A protein surface that mixes acidic side chains with exposed hydrophobic ones poses a double problem: a binder must cover the nonpolar groups while accommodating the charges beside them. Immunity protein 51 from Isosphaeraceae presented such a site, built from β-strands and loops, to a nanobody.

Target sequence: MGGEAYFVAPDACPRRSVSDHVQQLTATGYPCREEADEWGHWVVFDGLESTLNFTVEEGVAVFATFEMAVMNDPPELFDAVERAFAEAGWETGPVEEG

Starting nanobody: QVQLQESGGGLVQPGGSLRLSCAASGSLDNTIVLGWYRQDPGKGRELVALILGDGRTFYAGSVKGRFTISRDNAKNTVYLEMSSLKPEDTAVYYCNALIRQDDGRVIKFWGQGTQVTVSS

The predicted pose of the binder on its target:
Amino acid sequence: MGGEAYFVAPDACPRRSVSDHVQQLTATGYPCREEADEWGHWVVFDGLESTLNFTVEEGVAVFATFEMAVMNDPPELFDAVERAFAEAGWETGPVEEG
Amino acid sequence: QVQLQESGGGLVQPGGSLRLSCAASGSLDNTIVLGWYRQDPGKGRELVALILGDGRTFYAGSVKGRFTISRDNAKNTVYLEMSSLKPEDTAVYYCNALIRQDDGRVIKFWGQGTQVTVSS
């Protein structure tokens, strides 16, 4: 059971910033915030250990990975995150370790 | 089972160039994303460059204009061309691939890493 997912914005997908995604995820019941540093665009969820990492091109989020902290966070978070990206028109899917 | 093996790392002076290669033991035709990450001791892995299955490429701001990711599907190989190297580029560089299998599962593969050291 992997606790990881990938998300890819198709070329035709509306352009969204990391801030737009944070607002969407917060509205689904999982408040979160961007923690930008020189290593990337990270999103952390308030009081939880799971993380999103976004790839951004000129302010537009184009790819993301989600790492679920399966031992500590509610399992419903994984489904909620996947659903939020799918509703935004992104390709989503679970990732297994090879 | 795909294996990824990086090569091309080494010691280079500031301003120099290196080409990293990542050879896959299987086909890269069904990749979701191919990428290069790097890691300093005691830190997490940072994204350097990605190439998506549709060909779009993305770069970390710190390397944009200096590094180029590319792929050669006939050789099952991903490349990172690095130029104008700086001491802060010193790191272990890892190749990464998310590959869709015949049964539809997406599996993540990592290479073992190759050291790049930029020092005068």
């Amino acid at each position: 059971m992997g606790g990881e997912a990938y998300f890819v914005a198709p070329d035709a997908c509306p352009r969204r910033s990391v801030s737009d995604h944070v607002q969407q995820l917060t509205a689904t019941g999982y408040p979160c915030r961007e923690e930008a540093d020189e290593w990337g665009h990270w999103v952390v969820f308030d009081g939880l250990e799971s993380t999103l990492n976004f790839t951004v091109e000129e302010g537009v989020a184009v790819f993301a990975t989600f790492e679920m902290a399966v031992m500590n966070d509610p399992p419903e978070l994984f489904d909620a995150v996947e659903r939020a990206f799918a509703e935004a028109g992104w390709e989503t899917g679970p990732v297994e370790e090879g | 089972q795909v294996q990824l093996q990086e090569s091309g790392g080494g010691l280079v002076q500031p301003g120099g160039s290196l080409r990293l290669s990542c050879a896959a033991s299987g086909s890269l035709d069904n990749t979701i994303v191919l990428g290069w990450y790097r890691q300093d001791p005691g830190k997490g892995r940072e994204l350097v460059a990605l190439i998506l299955g549709d060909g779009r490429t993305f770069y970390a701001g710190s390397v944009k204009g200096r590094f180029t990711i590319s792929r050669d599907n006939a050789k099952n190989t991903v490349y990172l061309e690095m130029s104008s190297l700086k001491p802060e580029d010193t790191a272990v560089y890892y190749c990464n691939a998310l590959i869709r299998q015949d049964d539809g599962r997406v599996i993540k593969f990592w290479g073992q890493g190759t050291q790049v050291t930029v020092s005068s």

All structures and outcomes here came from computation rather than measurement. Numbering is sequential along each chain and follows no antibody scheme.

At the start, the binder's CDR3 made backbone hydrogen bonds with target E96 and G98. CDR1 touched target Y6 and F63, CDR2 covered target T55, E57, V62 and F63, and the framework reached target W39. Each variant was compared with the parent sequence, meaning the best design up to that point.

Swapping in F58P, in CDR2, gave a stronger predicted binder. Proline kept the phenylalanine's contacts with target T55, E57 and V62, and binder L52 now reached target V62 too. The compact ring may have let its neighbours settle closer. This variant became the parent sequence.

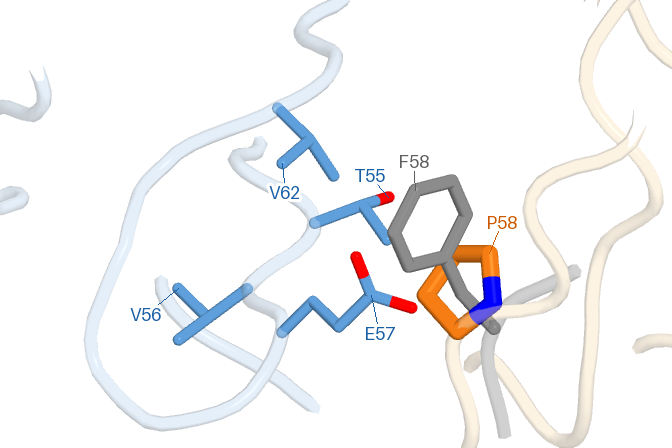
F58P beside target T55, E57 and V62, with the old side chain gray, the new one orange and target residues blue. Each close-up shows one of several predicted models, with close polar atoms joined by dashes; some don't hold up in repeat predictions, and the text doesn't count them.

For L98G, V106A and I107R together, all in CDR3, the prediction was greatly weakened binding. The original side chains had rested against target Y6, V95 and E96, but the variant could not be placed reliably. Lost nonpolar bulk was a plausible cause, though no single change could be blamed. The parent sequence stayed.

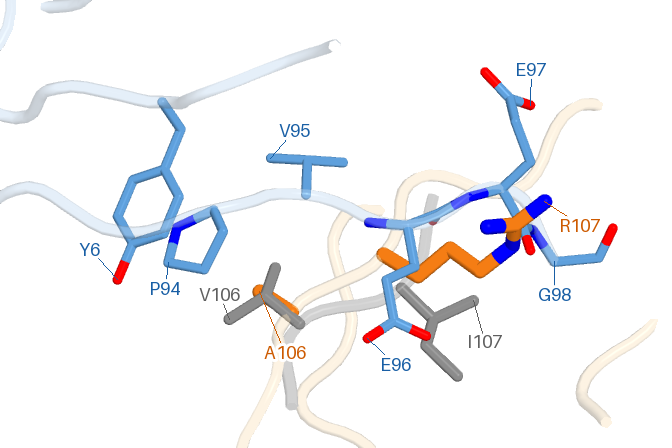
V106A and I107R laid onto the earlier pose, near target Y6, V95 and E96.

The R56E, I107V and F109L variant showed sharply reduced predicted binding and was dropped. In CDR2, R56 had hydrogen-bonded to the backbone of target A9; glutamate instead put a negative charge near target E57. In CDR3, V107 touched target G98 rather than E96, while L109 stayed on G98. Charge repulsion probably contributed.

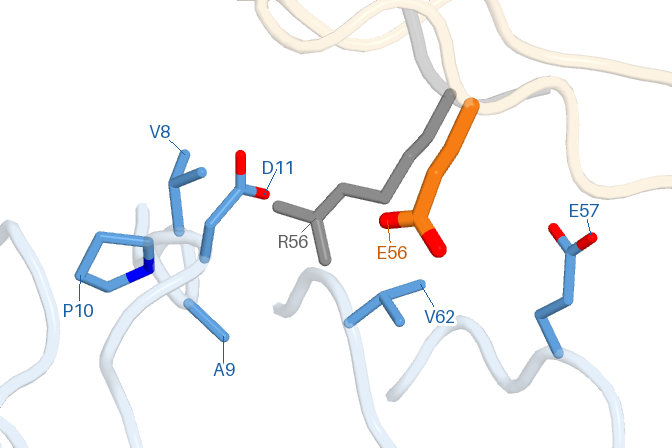
R56E near target A9, D11 and E57.

With L98W swapped into CDR3, the binder ended up much weaker in the prediction. Tryptophan retained leucine's contacts with target Y6 and V95 and added T65, but binder R105 no longer packed against target E96. The indole was perhaps too bulky to fit without disturbing the loop, and leucine stayed.

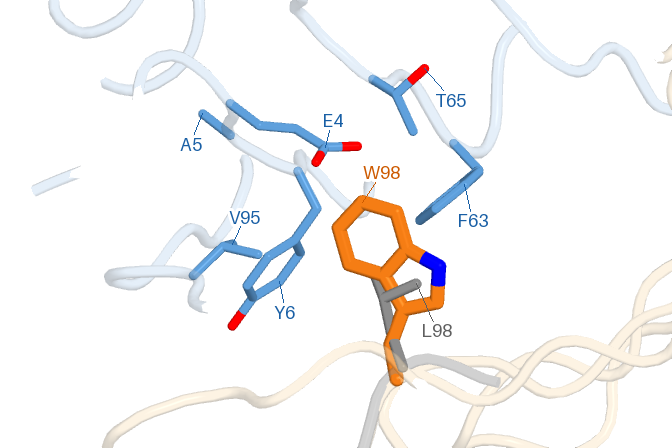
L98W among target Y6, F63, T65 and V95.

For V33F in CDR1 with D54F, R56V and P58R in CDR2, computed binding fell far below that of the parent sequence. Binder F33 still touched target F63, and F54 only grazed target V8. Binder R58 gained a hydrogen bond to the backbone of target V56, but position 56 lost its bond to target A9. Binder L47 and L50 also came off target T55 and F63, respectively. The losses apparently outweighed the gains, and nothing was kept.

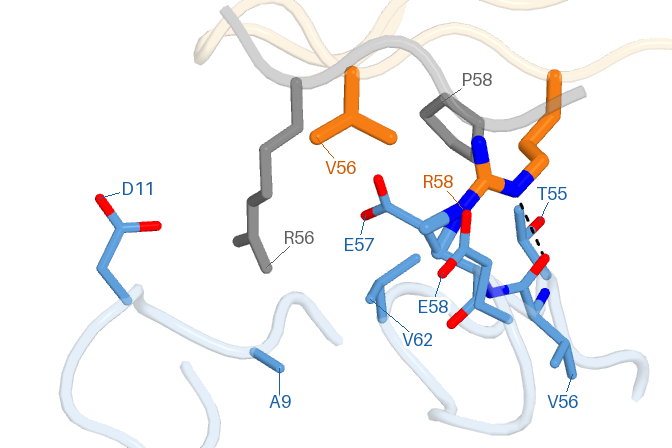
P58R and R56V near target A9, V56 and E57.

The I32M, R100Y, V106R and K108N variant, spanning CDR1 and CDR3, showed greatly reduced predicted binding and was discarded. Binder I32, R100 and V106 had all contacted target Y6, while R100 formed a salt bridge with target E91, and K108 with target E4 and E97. No dependable complex emerged, so blaming the loss of those ion pairs remained conjecture.

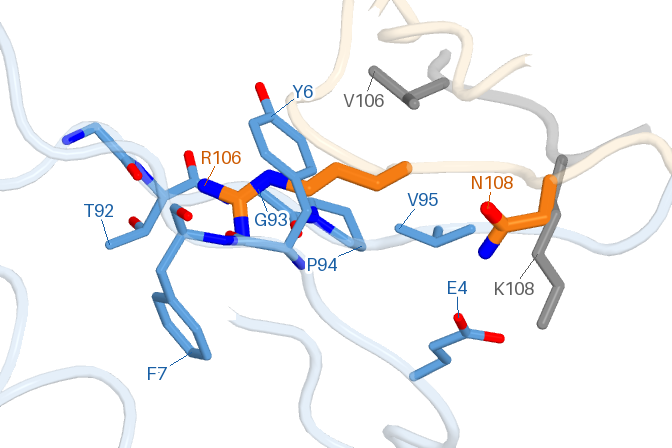
V106R and K108N laid onto the earlier pose, near target E4, Y6 and E91.

Swapping in V106W left predicted binding about level with the parent sequence. Valine had touched target Y6; tryptophan also spread across target V8, E91, T92, G93 and V95, and the residue added a backbone hydrogen bond with target P94. Binder I32 moved from target Y6 to V8, and binder L52 left target F63, possibly offsetting the new surface. Valine was retained.

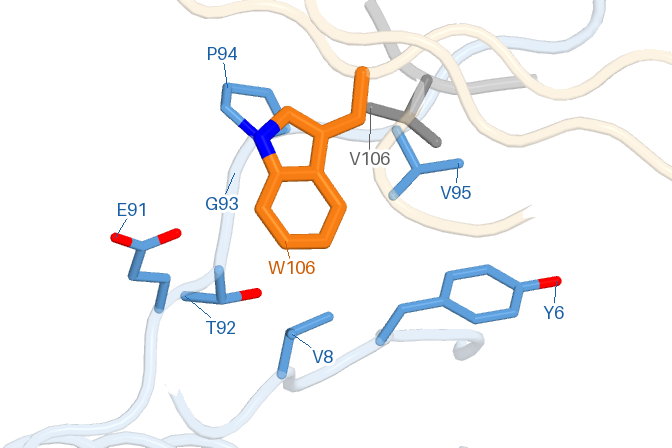
V106W beside target Y6, V8 and E91 through V95.

For V33W, R105F and K108L, the computed call was much weaker binding. Binder V33 had lain against target F63, and the two basic CDR3 residues had paired with target E96, E4 and E97. Removing those charges or crowding position 33 could have been responsible, but the modelled placement was too uncertain to tell. The variant was set aside.

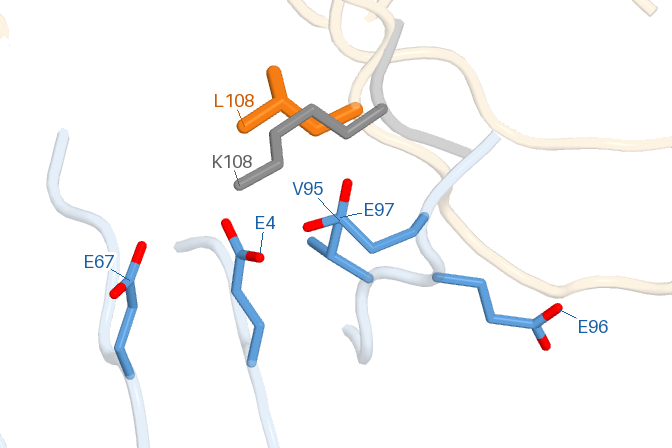
K108L laid onto the earlier pose, near target E4, E96 and E97.

The T57I variant showed essentially unchanged predicted binding and was not adopted. Both side chains at this CDR2 position merely brushed target E57, which probably explained why losing the hydroxyl mattered little.

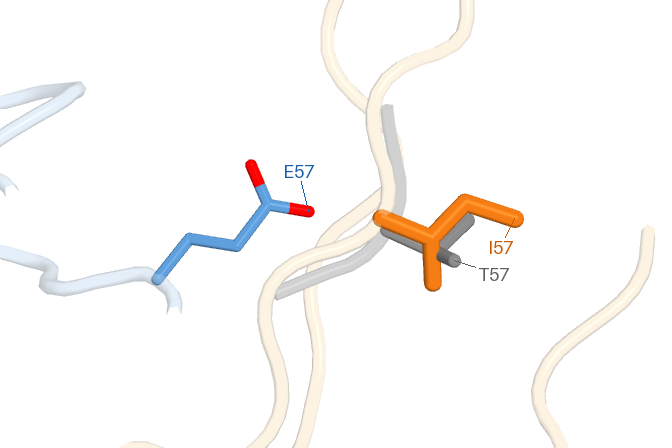
T57I beside target E57.

Putting in V106R alone produced a far weaker predicted binder. Arginine kept the main-chain bond with target E96 and hydrogen-bonded to the backbone of target Y6, T92 and G93. However, neither it nor binder I32 packed on Y6 any longer. The new bonds may not have repaid the lost packing and the cost of stripping water from a charge. Valine stayed.

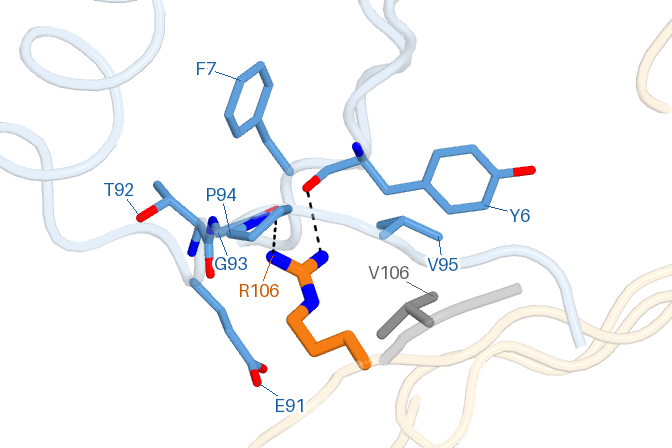
V106R near target Y6, T92 and G93.

For V33A, D54S and P58Y, the prediction was weakened binding, so the parent sequence stood. Binder A33 still touched target F63, Y58 covered the same target residues as proline, and S54 gave up a marginal contact with target D11. Binder L52 lost target V62, and binder R56 lost its bond to target A9, suggesting a less well seated CDR2.

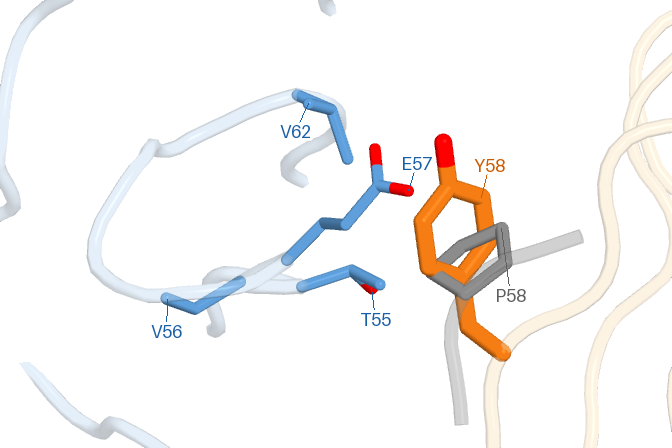
P58Y beside target T55, E57 and V62.

The V33A, L50M, T57I and Q101R variant showed improved predicted binding. Binder A33 and, in CDR2, M50 both stayed on target F63, although methionine lacked leucine's contact with target T55. Binder I57 remained peripheral, and R101 in CDR3 found no stable partner. In the framework, R38 gained target W39 and E46 hydrogen-bonded to target W42. Extra positive charge may have suited the acidic target, but the contacts offered no clear explanation. All four changes were carried forward.

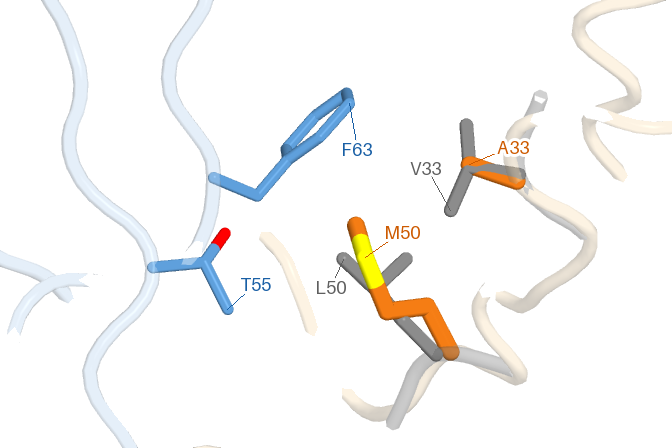
L50M and V33A near target T55 and F63.

Once V106D was swapped in, the binder was predicted to be much weaker. Aspartate preserved valine's contacts with target Y6 and E96 and even hydrogen-bonded to Y6, while framework contacts with target W39 and W42 were lost. As with arginine, a charge seemed costly here, particularly one matching the nearby target glutamates. The change was rejected.

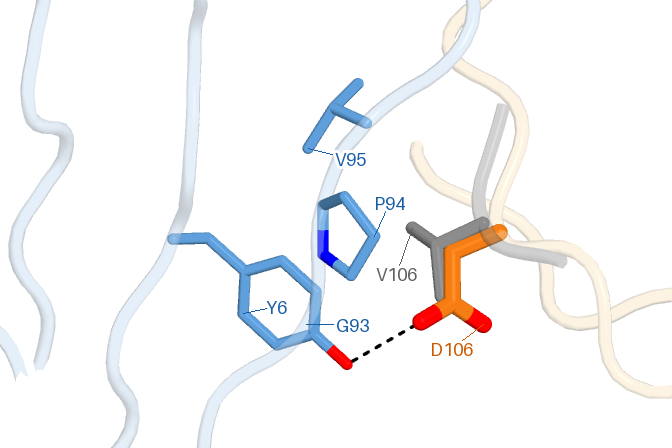
V106D beside target Y6, P94 and V95.

For L52P in CDR2, computed binding dropped steeply. Leucine had packed against target V62 and F63, whereas proline made no lasting contact. The whole binder shifted, taking its I32 off target Y6 and its A33 off target F63. Proline probably removed a hydrophobic anchor and may also have distorted the backbone. Leucine was kept.

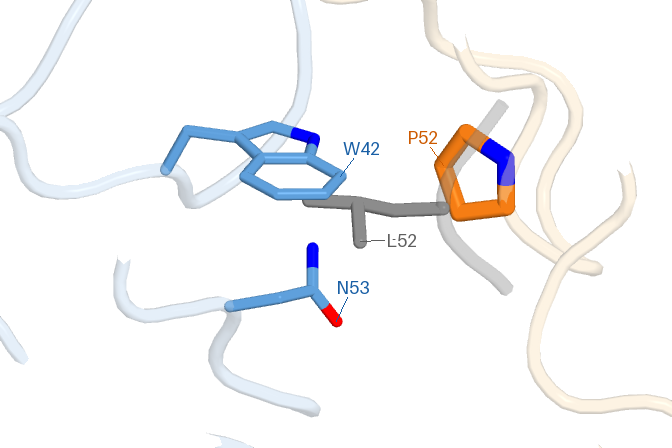
L52P with the old binder laid onto the new pose, near target W42 and N53.

The I32V, R105Y and V106W variant showed improved predicted binding and became the parent sequence. Binder Y105 traded a salt bridge with target E96 for packing on P94 as well as E96, and binder R101 took over the ion pair. Binder W106 covered target Y6, V8 and E91 through G93, while binder V32 sat on V8 instead of Y6. Since V106W alone had been neutral earlier, the gain apparently depended on its companions or on the newer parent sequence.

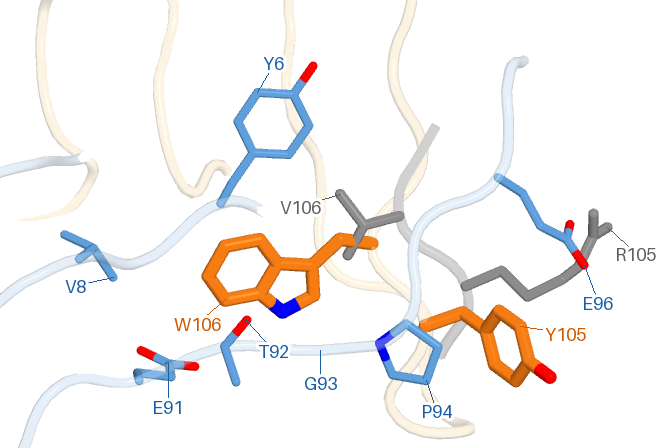
V106W and R105Y near target Y6, V8, P94 and E96.

Swapping in D54N, Y105R and W106V gave a weaker predicted binder. Binder N54 relieved a like-charge approach to target D11 and hydrogen-bonded to the backbone of target A9, and binder R105 regained its salt bridge with target E96. These gains seemingly failed to replace the two aromatic rings' broad packing and the backbone bond to target P94. The changes were not kept.

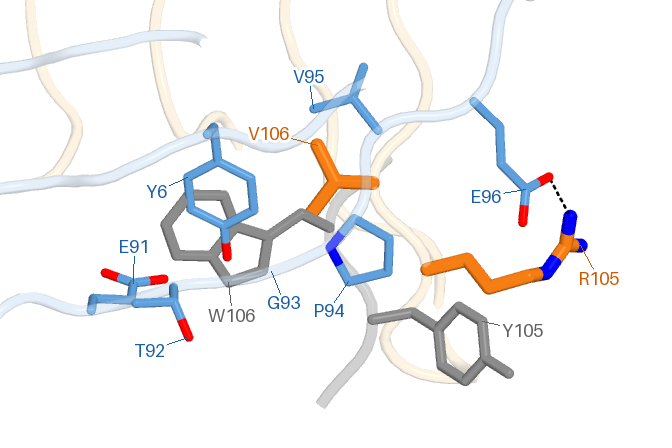
W106V and Y105R near target Y6, P94 and E96.

The best design overall therefore carried I32V, V33A, L50M, T57I, F58P, Q101R, R105Y and V106W. It was predicted to bind far better than the start, through a confidently modelled interface.

Final nanobody: QVQLQESGGGLVQPGGSLRLSCAASGSLDNTVALGWYRQDPGKGRELVAMILGDGRIPYAGSVKGRFTISRDNAKNTVYLEMSSLKPEDTAVYYCNALIRRDDGYWIKFWGQGTQVTVSS

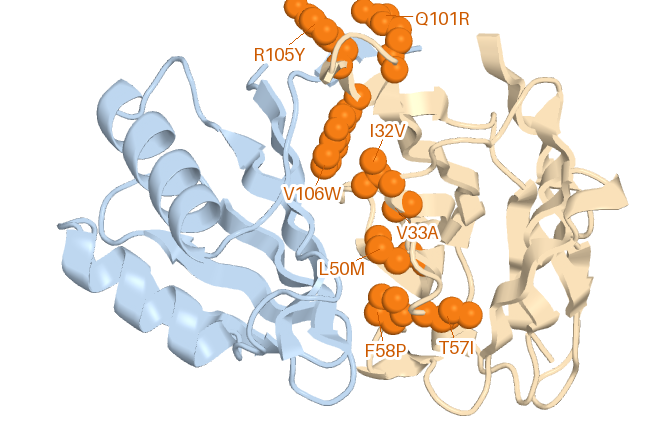
The final complex, with the target pale blue, the binder pale orange and side chains that differ from the start as orange spheres.

The predictions favored a CDR3 whose backbone paired with target P94, E96 and G98, with basic residues at binder positions 100, 101 and 108 meeting target E91, E96, E4 and E97. Binder position 106 suited a hydrophobic side chain against target Y6, at best tryptophan accompanied by Y105 and V32, while position 98 preferred leucine to tryptophan. In CDR2, the favored arrangement put nonpolar M50, L52 and compact P58 over target T55, V62 and F63, with binder R56 reaching the backbone of target A9. The framework covered target W39.

The predictions argued against either charge at binder position 106, proline at 52 and extra bulk at 98. Less directly, because those changes came in groups, they also argued against replacing binder R56 or K108. Additional contacts or hydrogen bonds alone did not ensure a predicted gain when existing packing was lost.